The target is a bacterial protein containing a DUF4298 domain, and its sequence here may cover only that domain.

Target sequence: MKATLTIEEFPIIRDALKREMALLEAKLQLIKEEVNGFEKRFNMSSSKFIQDFEQGILGDDQAFFEWWGLVRGAIKLEEKMSKIKAVLSS

The site spans several helical stretches and the loops between them. The binder is a nanobody of 122 residues.

Starting design: QVQLQESGGGLVQAGGSLRLSCAVSGSIFRTHAIGWYRQAPGKQREFVASIRDDGNTNYRDSVKGRFTISRDNAKNTVYLQMNSLKPEDTAVYYCNAHKVGGSITGPPEDYWGQGTQVTVSS

Numbering runs sequentially along each chain, not by an antibody scheme. Every structure and outcome here is computed, with no binding measured. Each trial makes substitutions in the binder and is compared with the running best, initially the starting design.

## Trial 1

Q: In CDR3, Ile104 packs on target Val35, Ser46 and Ala74, while Thr105 touches target Ala74 and Ile75 and hydrogen-bonds to Glu78. What follows from isoleucine 104 to valine with threonine 105 to leucine?

A: The pair ranks worse, with no reliable pose. Reduced packing or the missing hydroxyl could be responsible.

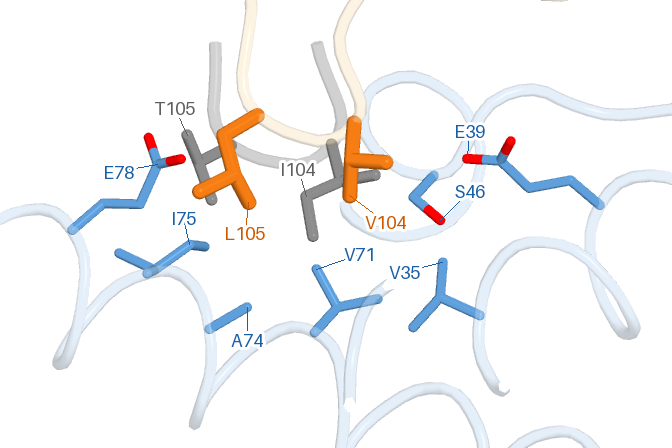
Isoleucine 104 to valine and threonine 105 to leucine near target Val35, Ala74 and Glu78, with old side chains gray, new ones orange and target residues blue. In every panel, a dashed line is a polar contact in that particular model; the discussion ignores those that don't recur across predictions.

## Trial 2

Q: Gly106 in CDR3 grazes target Ser47. How does glycine 106 to asparagine fare?

A: It is predicted to be tolerated, and the running best stands. Its backbone hydrogen-bonds to Ser47, but binder Tyr37 stops packing on target Asp52, perhaps an even trade.

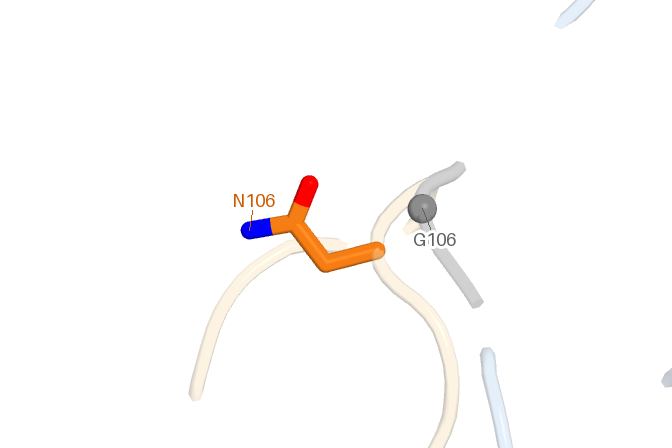
Glycine 106 to asparagine, with no target residue near enough to draw.

## Trial 3

Q: In CDR2, Ile51 brushes target Asn43 and Arg52 packs against it. What about isoleucine 51 to tyrosine with arginine 52 to serine?

A: The variant ranks worse and cannot be placed confidently. Serine may be too short to cover Asn43, or tyrosine too bulky.

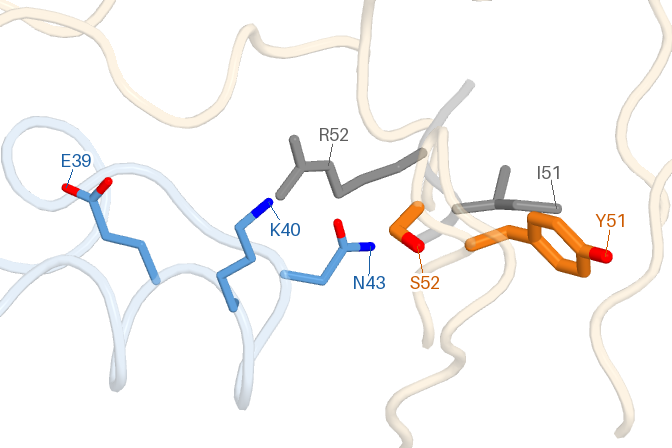
Isoleucine 51 to tyrosine and arginine 52 to serine near target Glu39, Lys40 and Asn43.

## Trial 4

Q: Pro108 in CDR3 rests on target Ser47, Lys48 and Gln51. What does proline 108 to alanine do?

A: The ranking holds about level, and proline stays. Alanine reaches only Ser47, but new packing of binder Phe47 on target Met44 may compensate.

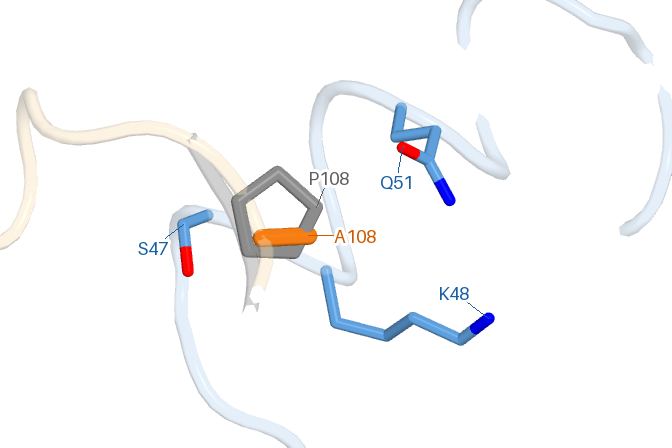
Proline 108 to alanine beside target Ser47, Lys48 and Gln51.

## Trial 5

Q: Ser50 in CDR2 hydrogen-bonds to target Asn43, and Asn96 in CDR3 skims target Lys48. How do serine 50 to glutamine and asparagine 96 to glutamate fare together?

A: They are predicted to be severely damaging, leaving no dependable pose. Both side chains lengthen, so either might crowd the interface.

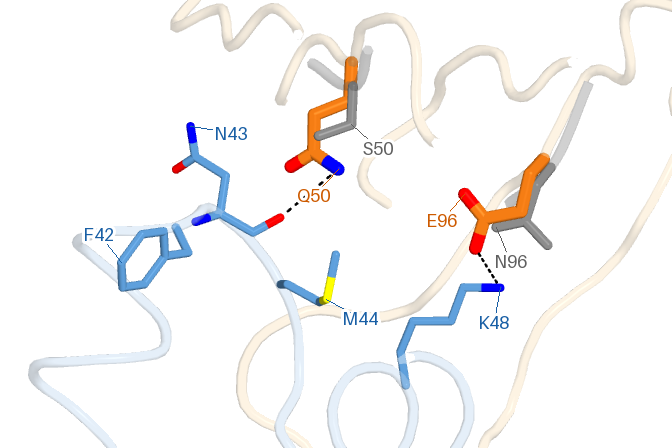
Serine 50 to glutamine and asparagine 96 to glutamate near target Asn43 and Lys48.

## Trial 6

Q: Ser103 in CDR3 lightly touches target Ser47. What comes of serine 103 to tyrosine?

A: It ranks worse, and its placement is uncertain. The ring may not fit this part of the loop.

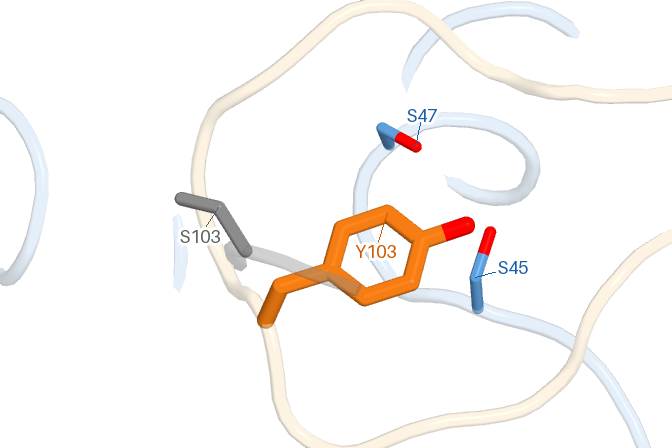
Serine 103 to tyrosine near target Ser45 and Ser47.

## Trial 7

Q: Asn56 in CDR2 hydrogen-bonds to the backbone of target Lys40 and, through its own backbone, to Asn43, which binder Ile51 grazes. What about isoleucine 51 to tyrosine with asparagine 56 to glutamine?

A: This pair ranks worse, without a trustworthy pose. Tyr51 is shared with trial 3, making it suspect, but it is never tested alone.

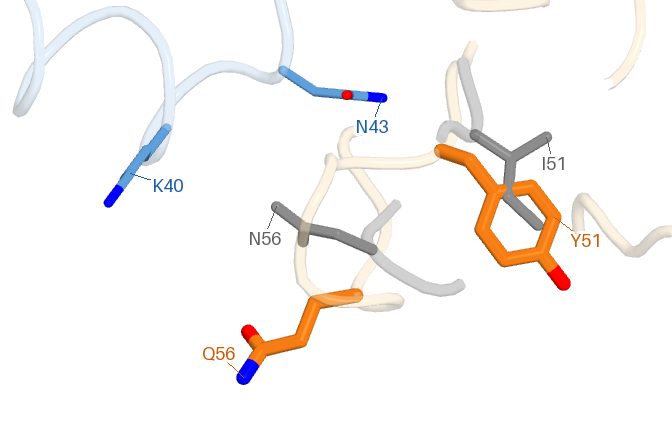
Isoleucine 51 to tyrosine and asparagine 56 to glutamine, overlaid on the earlier pose near target Lys40 and Asn43.

## Trial 8

Q: Ser103 brushes target Ser47, and Asp110 in CDR3 forms a salt bridge with target Lys48. What follows from serine 103 to glycine with aspartate 110 to leucine?

A: The variant ranks far worse, and no convincing pose emerges. Leucine cannot pair with lysine's charge, and glycine may also loosen the loop.

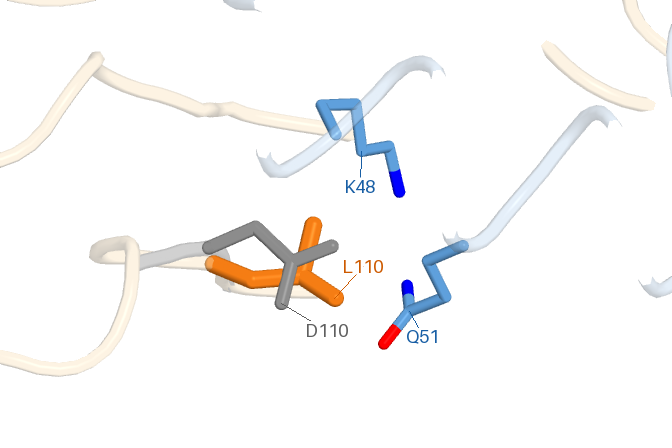
Aspartate 110 to leucine, overlaid on the earlier pose near target Lys48 and Gln51.

## Trial 9

Q: Pro108 lies against target Ser47, Lys48 and Gln51. How does proline 108 to valine fare?

A: The modelled interface improves, giving a new running best. Valine keeps all three contacts, unlike alanine, and may let the loop settle differently. Binder Asn56 gains a hydrogen bond to target Asn43, and the Gly106 backbone gains one to target Ser47. Binder Tyr37 loses its packing on target Asp52, and binder Asn58 its bond to the target Phe42 backbone.

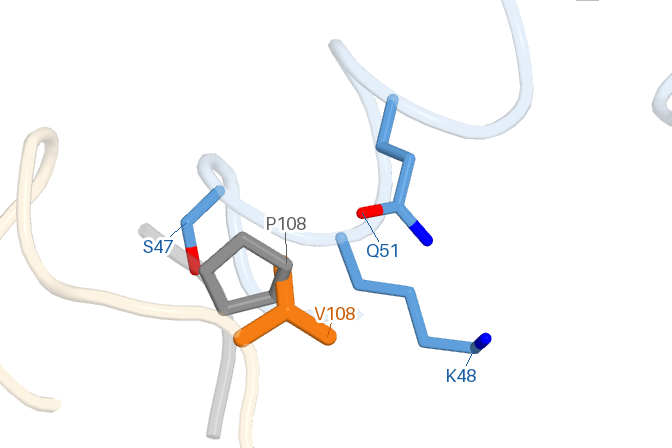
Proline 108 to valine beside target Ser47, Lys48 and Gln51.

## Trial 10

Q: Asn58 in CDR2 now simply packs on target Phe42. What does asparagine 58 to phenylalanine do?

A: It is predicted to be advantageous and joins Val108 in the running best. The ring meets both Phe42 and Phe64 of the target, an aromatic patch that probably suits a nonpolar partner. Binder Asn56 also gains a hydrogen bond to the target Arg41 backbone.

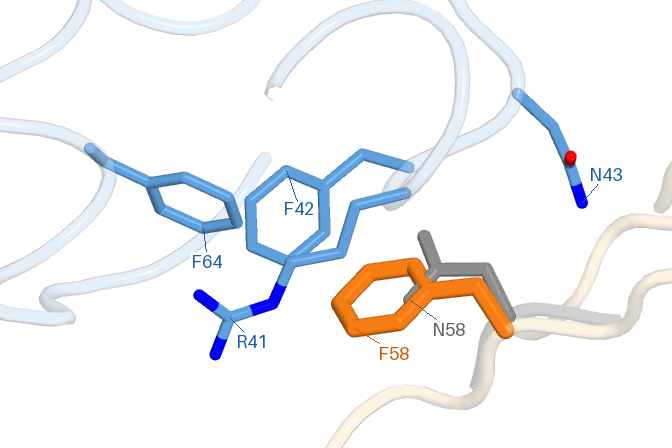
Asparagine 58 to phenylalanine beside target Phe42 and Phe64.

## Trial 11

Q: Asn56 hydrogen-bonds to target Lys40, Arg41 and Asn43, while His98 in CDR3 packs on target Met44 and Lys48. What about asparagine 56 to lysine with histidine 98 to glutamine?

A: The modelled interface deteriorates sharply. Gln98 preserves the packing and bonds to the target Ser45 backbone, whereas Lys56 keeps only its backbone bond to Asn43. That points to position 56, though the pairing prevents certainty.

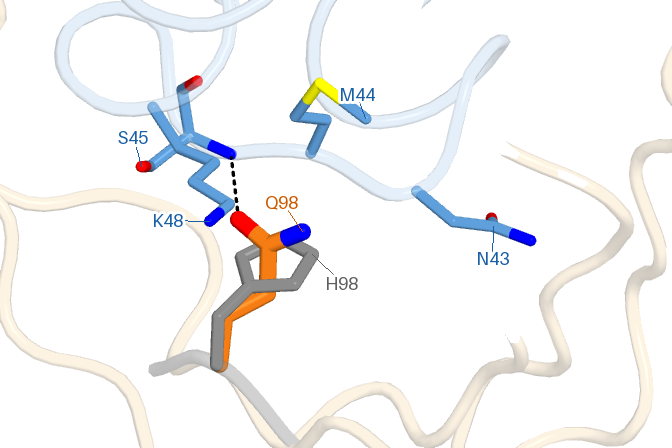
Histidine 98 to glutamine near target Met44, Ser45 and Lys48.

## Trial 12

Q: Phe58 packs on target Phe42 and Phe64, and Asn96 grazes target Lys48. How do phenylalanine 58 to valine and asparagine 96 to aspartate fare?

A: Together they are predicted to be tolerated, but are not kept. Val58 touches target Phe42 and Asn43 and misses Phe64. A new salt bridge from Asp96 to Lys48 may offset that loss.

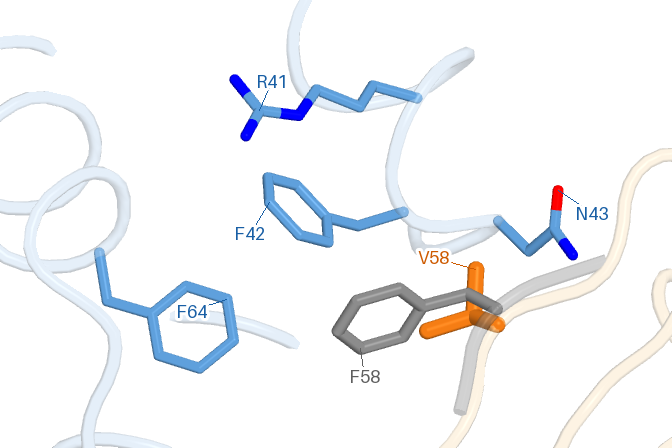
Phenylalanine 58 to valine near target Phe42, Asn43 and Phe64.

## Trial 13

Q: Val100 in CDR3 only just reaches target Asn43 and Met44. What comes of valine 100 to methionine?

A: The ranking is essentially unchanged, so valine remains. Methionine packs on both residues, but the binder loses hydrogen bonds to target Arg41 and Ser47, possibly cancelling the gain.

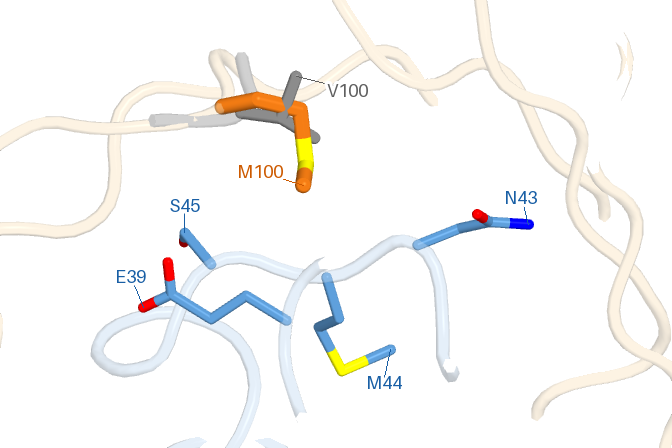
Valine 100 to methionine beside target Asn43 and Met44.

## Trial 14

Q: Ile104 now packs on target Lys32 and Val35, and the Gly106 backbone bonds to target Ser47. What follows from isoleucine 104 to leucine with glycine 106 to proline?

A: The pair ranks far worse. Leu104 makes only glancing contacts, and binder Asn56 loses bonds to target Arg41 and Asn43. Pro106 packs on target Ile50 but no longer bonds to Ser47, plausibly because proline lacks a backbone amide hydrogen and restricts the loop.

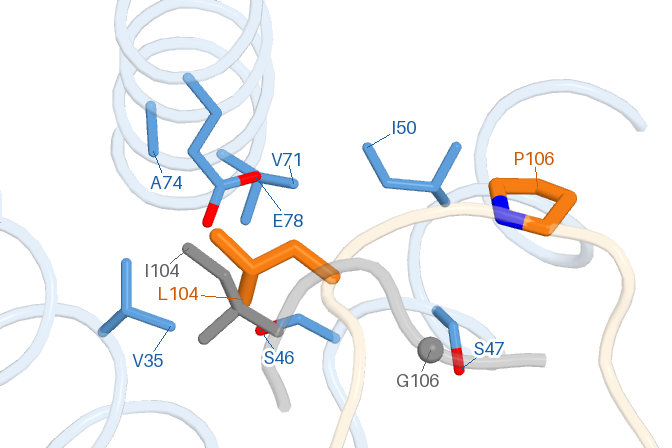
Isoleucine 104 to leucine and glycine 106 to proline near target Val35, Ser47 and Ile50.

## Trial 15

Q: Ile104 contacts target Lys32 and Val35. What does isoleucine 104 to leucine do alone?

A: It is predicted to be tolerated, though not adopted. Leucine still packs on Lys32. This suggests that trial 14 suffers from the proline, alone or in combination.

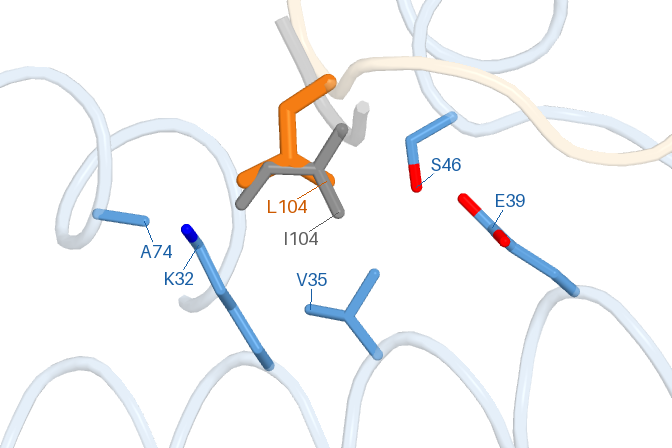
Isoleucine 104 to leucine near target Lys32 and Val35.

## Trial 16

Q: Asn56 bonds to target Lys40, Arg41 and Asn43, and Asn96 skims target Lys48. What about asparagine 56 to glutamate with asparagine 96 to threonine?

A: The modelled interface deteriorates greatly. Glu56 retains only its backbone bond to Asn43, and Thr96 has no consistent contact. Asparagine's short amide probably fits the target backbone better than longer side chains, although position 56 is never changed alone.

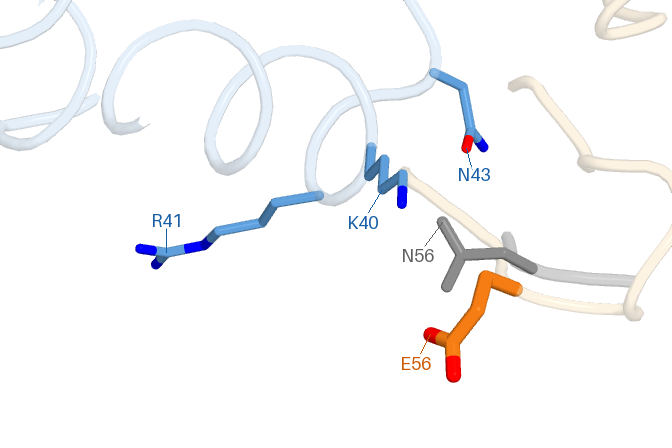
Asparagine 56 to glutamate near target Lys40, Arg41 and Asn43.

## Trial 17

Q: Gly106 hydrogen-bonds through its backbone to target Ser47. How does glycine 106 to tyrosine fare?

A: It is predicted to be very damaging. The bond survives, so the contacts do not explain the result. Since asparagine is tolerated in trial 2, the ring's bulk may matter.

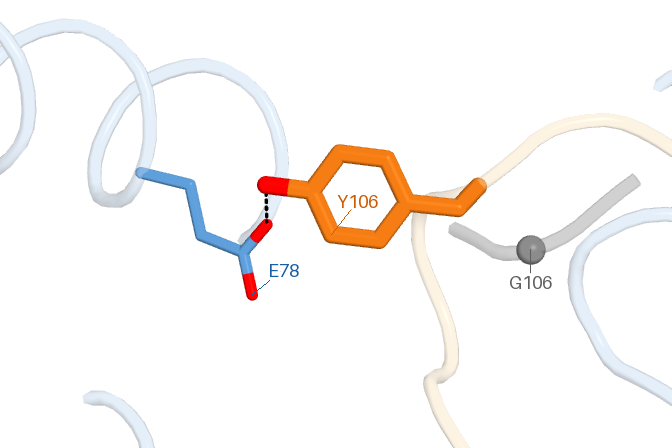
Glycine 106 to tyrosine near target Glu78.

## Trial 18

Q: Arg52 packs on target Asn43. What comes of arginine 52 to tyrosine?

A: It ranks far worse, with no reliable placement. Arginine's long, flexible chain may fit here in a way that a rigid ring cannot.

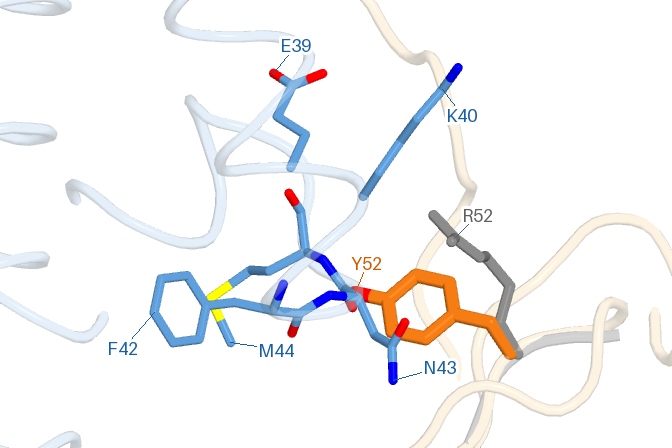
Arginine 52 to tyrosine, overlaid on the earlier pose near target Glu39, Lys40 and Asn43.

## Trial 19

Q: Ser50 hydrogen-bonds to target Asn43, and Thr105 now packs on target Ile75. What follows from serine 50 to asparagine with threonine 105 to phenylalanine?

A: The modelled interface improves, and both enter the running best. Asn50 packs on Asn43, bonds to it, and adds bonds to the target backbone at Phe42 and Asn43. Phe105 spreads across target Ala74, Ile75 and Glu78. Either the richer hydrogen bonding or the broader packing could account for the gain.

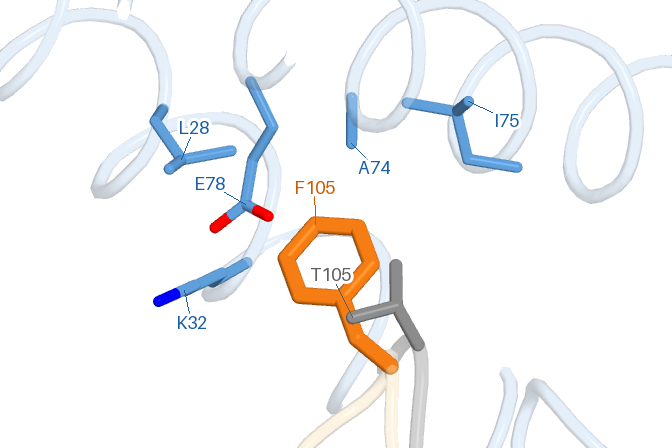
Threonine 105 to phenylalanine beside target Ala74, Ile75 and Glu78.

## The overall best

The best design carries Asn50, Phe58, Phe105 and Val108. It ranks far better than the start, and its interface is predicted with confidence.

Final design: QVQLQESGGGLVQAGGSLRLSCAVSGSIFRTHAIGWYRQAPGKQREFVANIRDDGNTFYRDSVKGRFTISRDNAKNTVYLQMNSLKPEDTAVYYCNAHKVGGSIFGPVEDYWGQGTQVTVSS

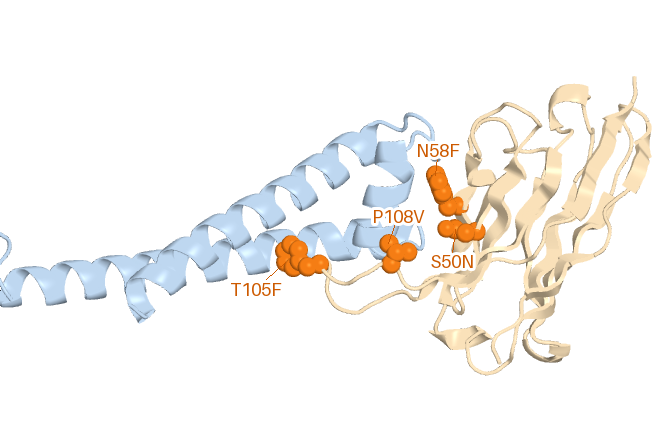
The final complex, with the target pale blue, the binder pale orange and the changed side chains as orange spheres.

At target Lys40 to Asn43, the predictions favor short amides at binder positions 50 and 56, with Arg52 packed alongside. They favor phenylalanine at 58 against target Phe42 and Phe64, and valine at 108 against target Ser47, Lys48 and Gln51. Phe105 covers the target helix around Ile75, though its benefit is inseparable from that of Asn50.

Binder His98 and Asp110 engage target Lys48 by packing and charge. Framework residues Tyr37, Gln44, Phe47 and Arg60, never varied, hold the target stretch from Asp52 to Leu58.

The predictions disfavor tyrosine at binder positions 52, 103 and 106, and probably proline at 106. Evidence from paired substitutions also cautions against tyrosine at 51, longer side chains at 56 and removing the charge at 110.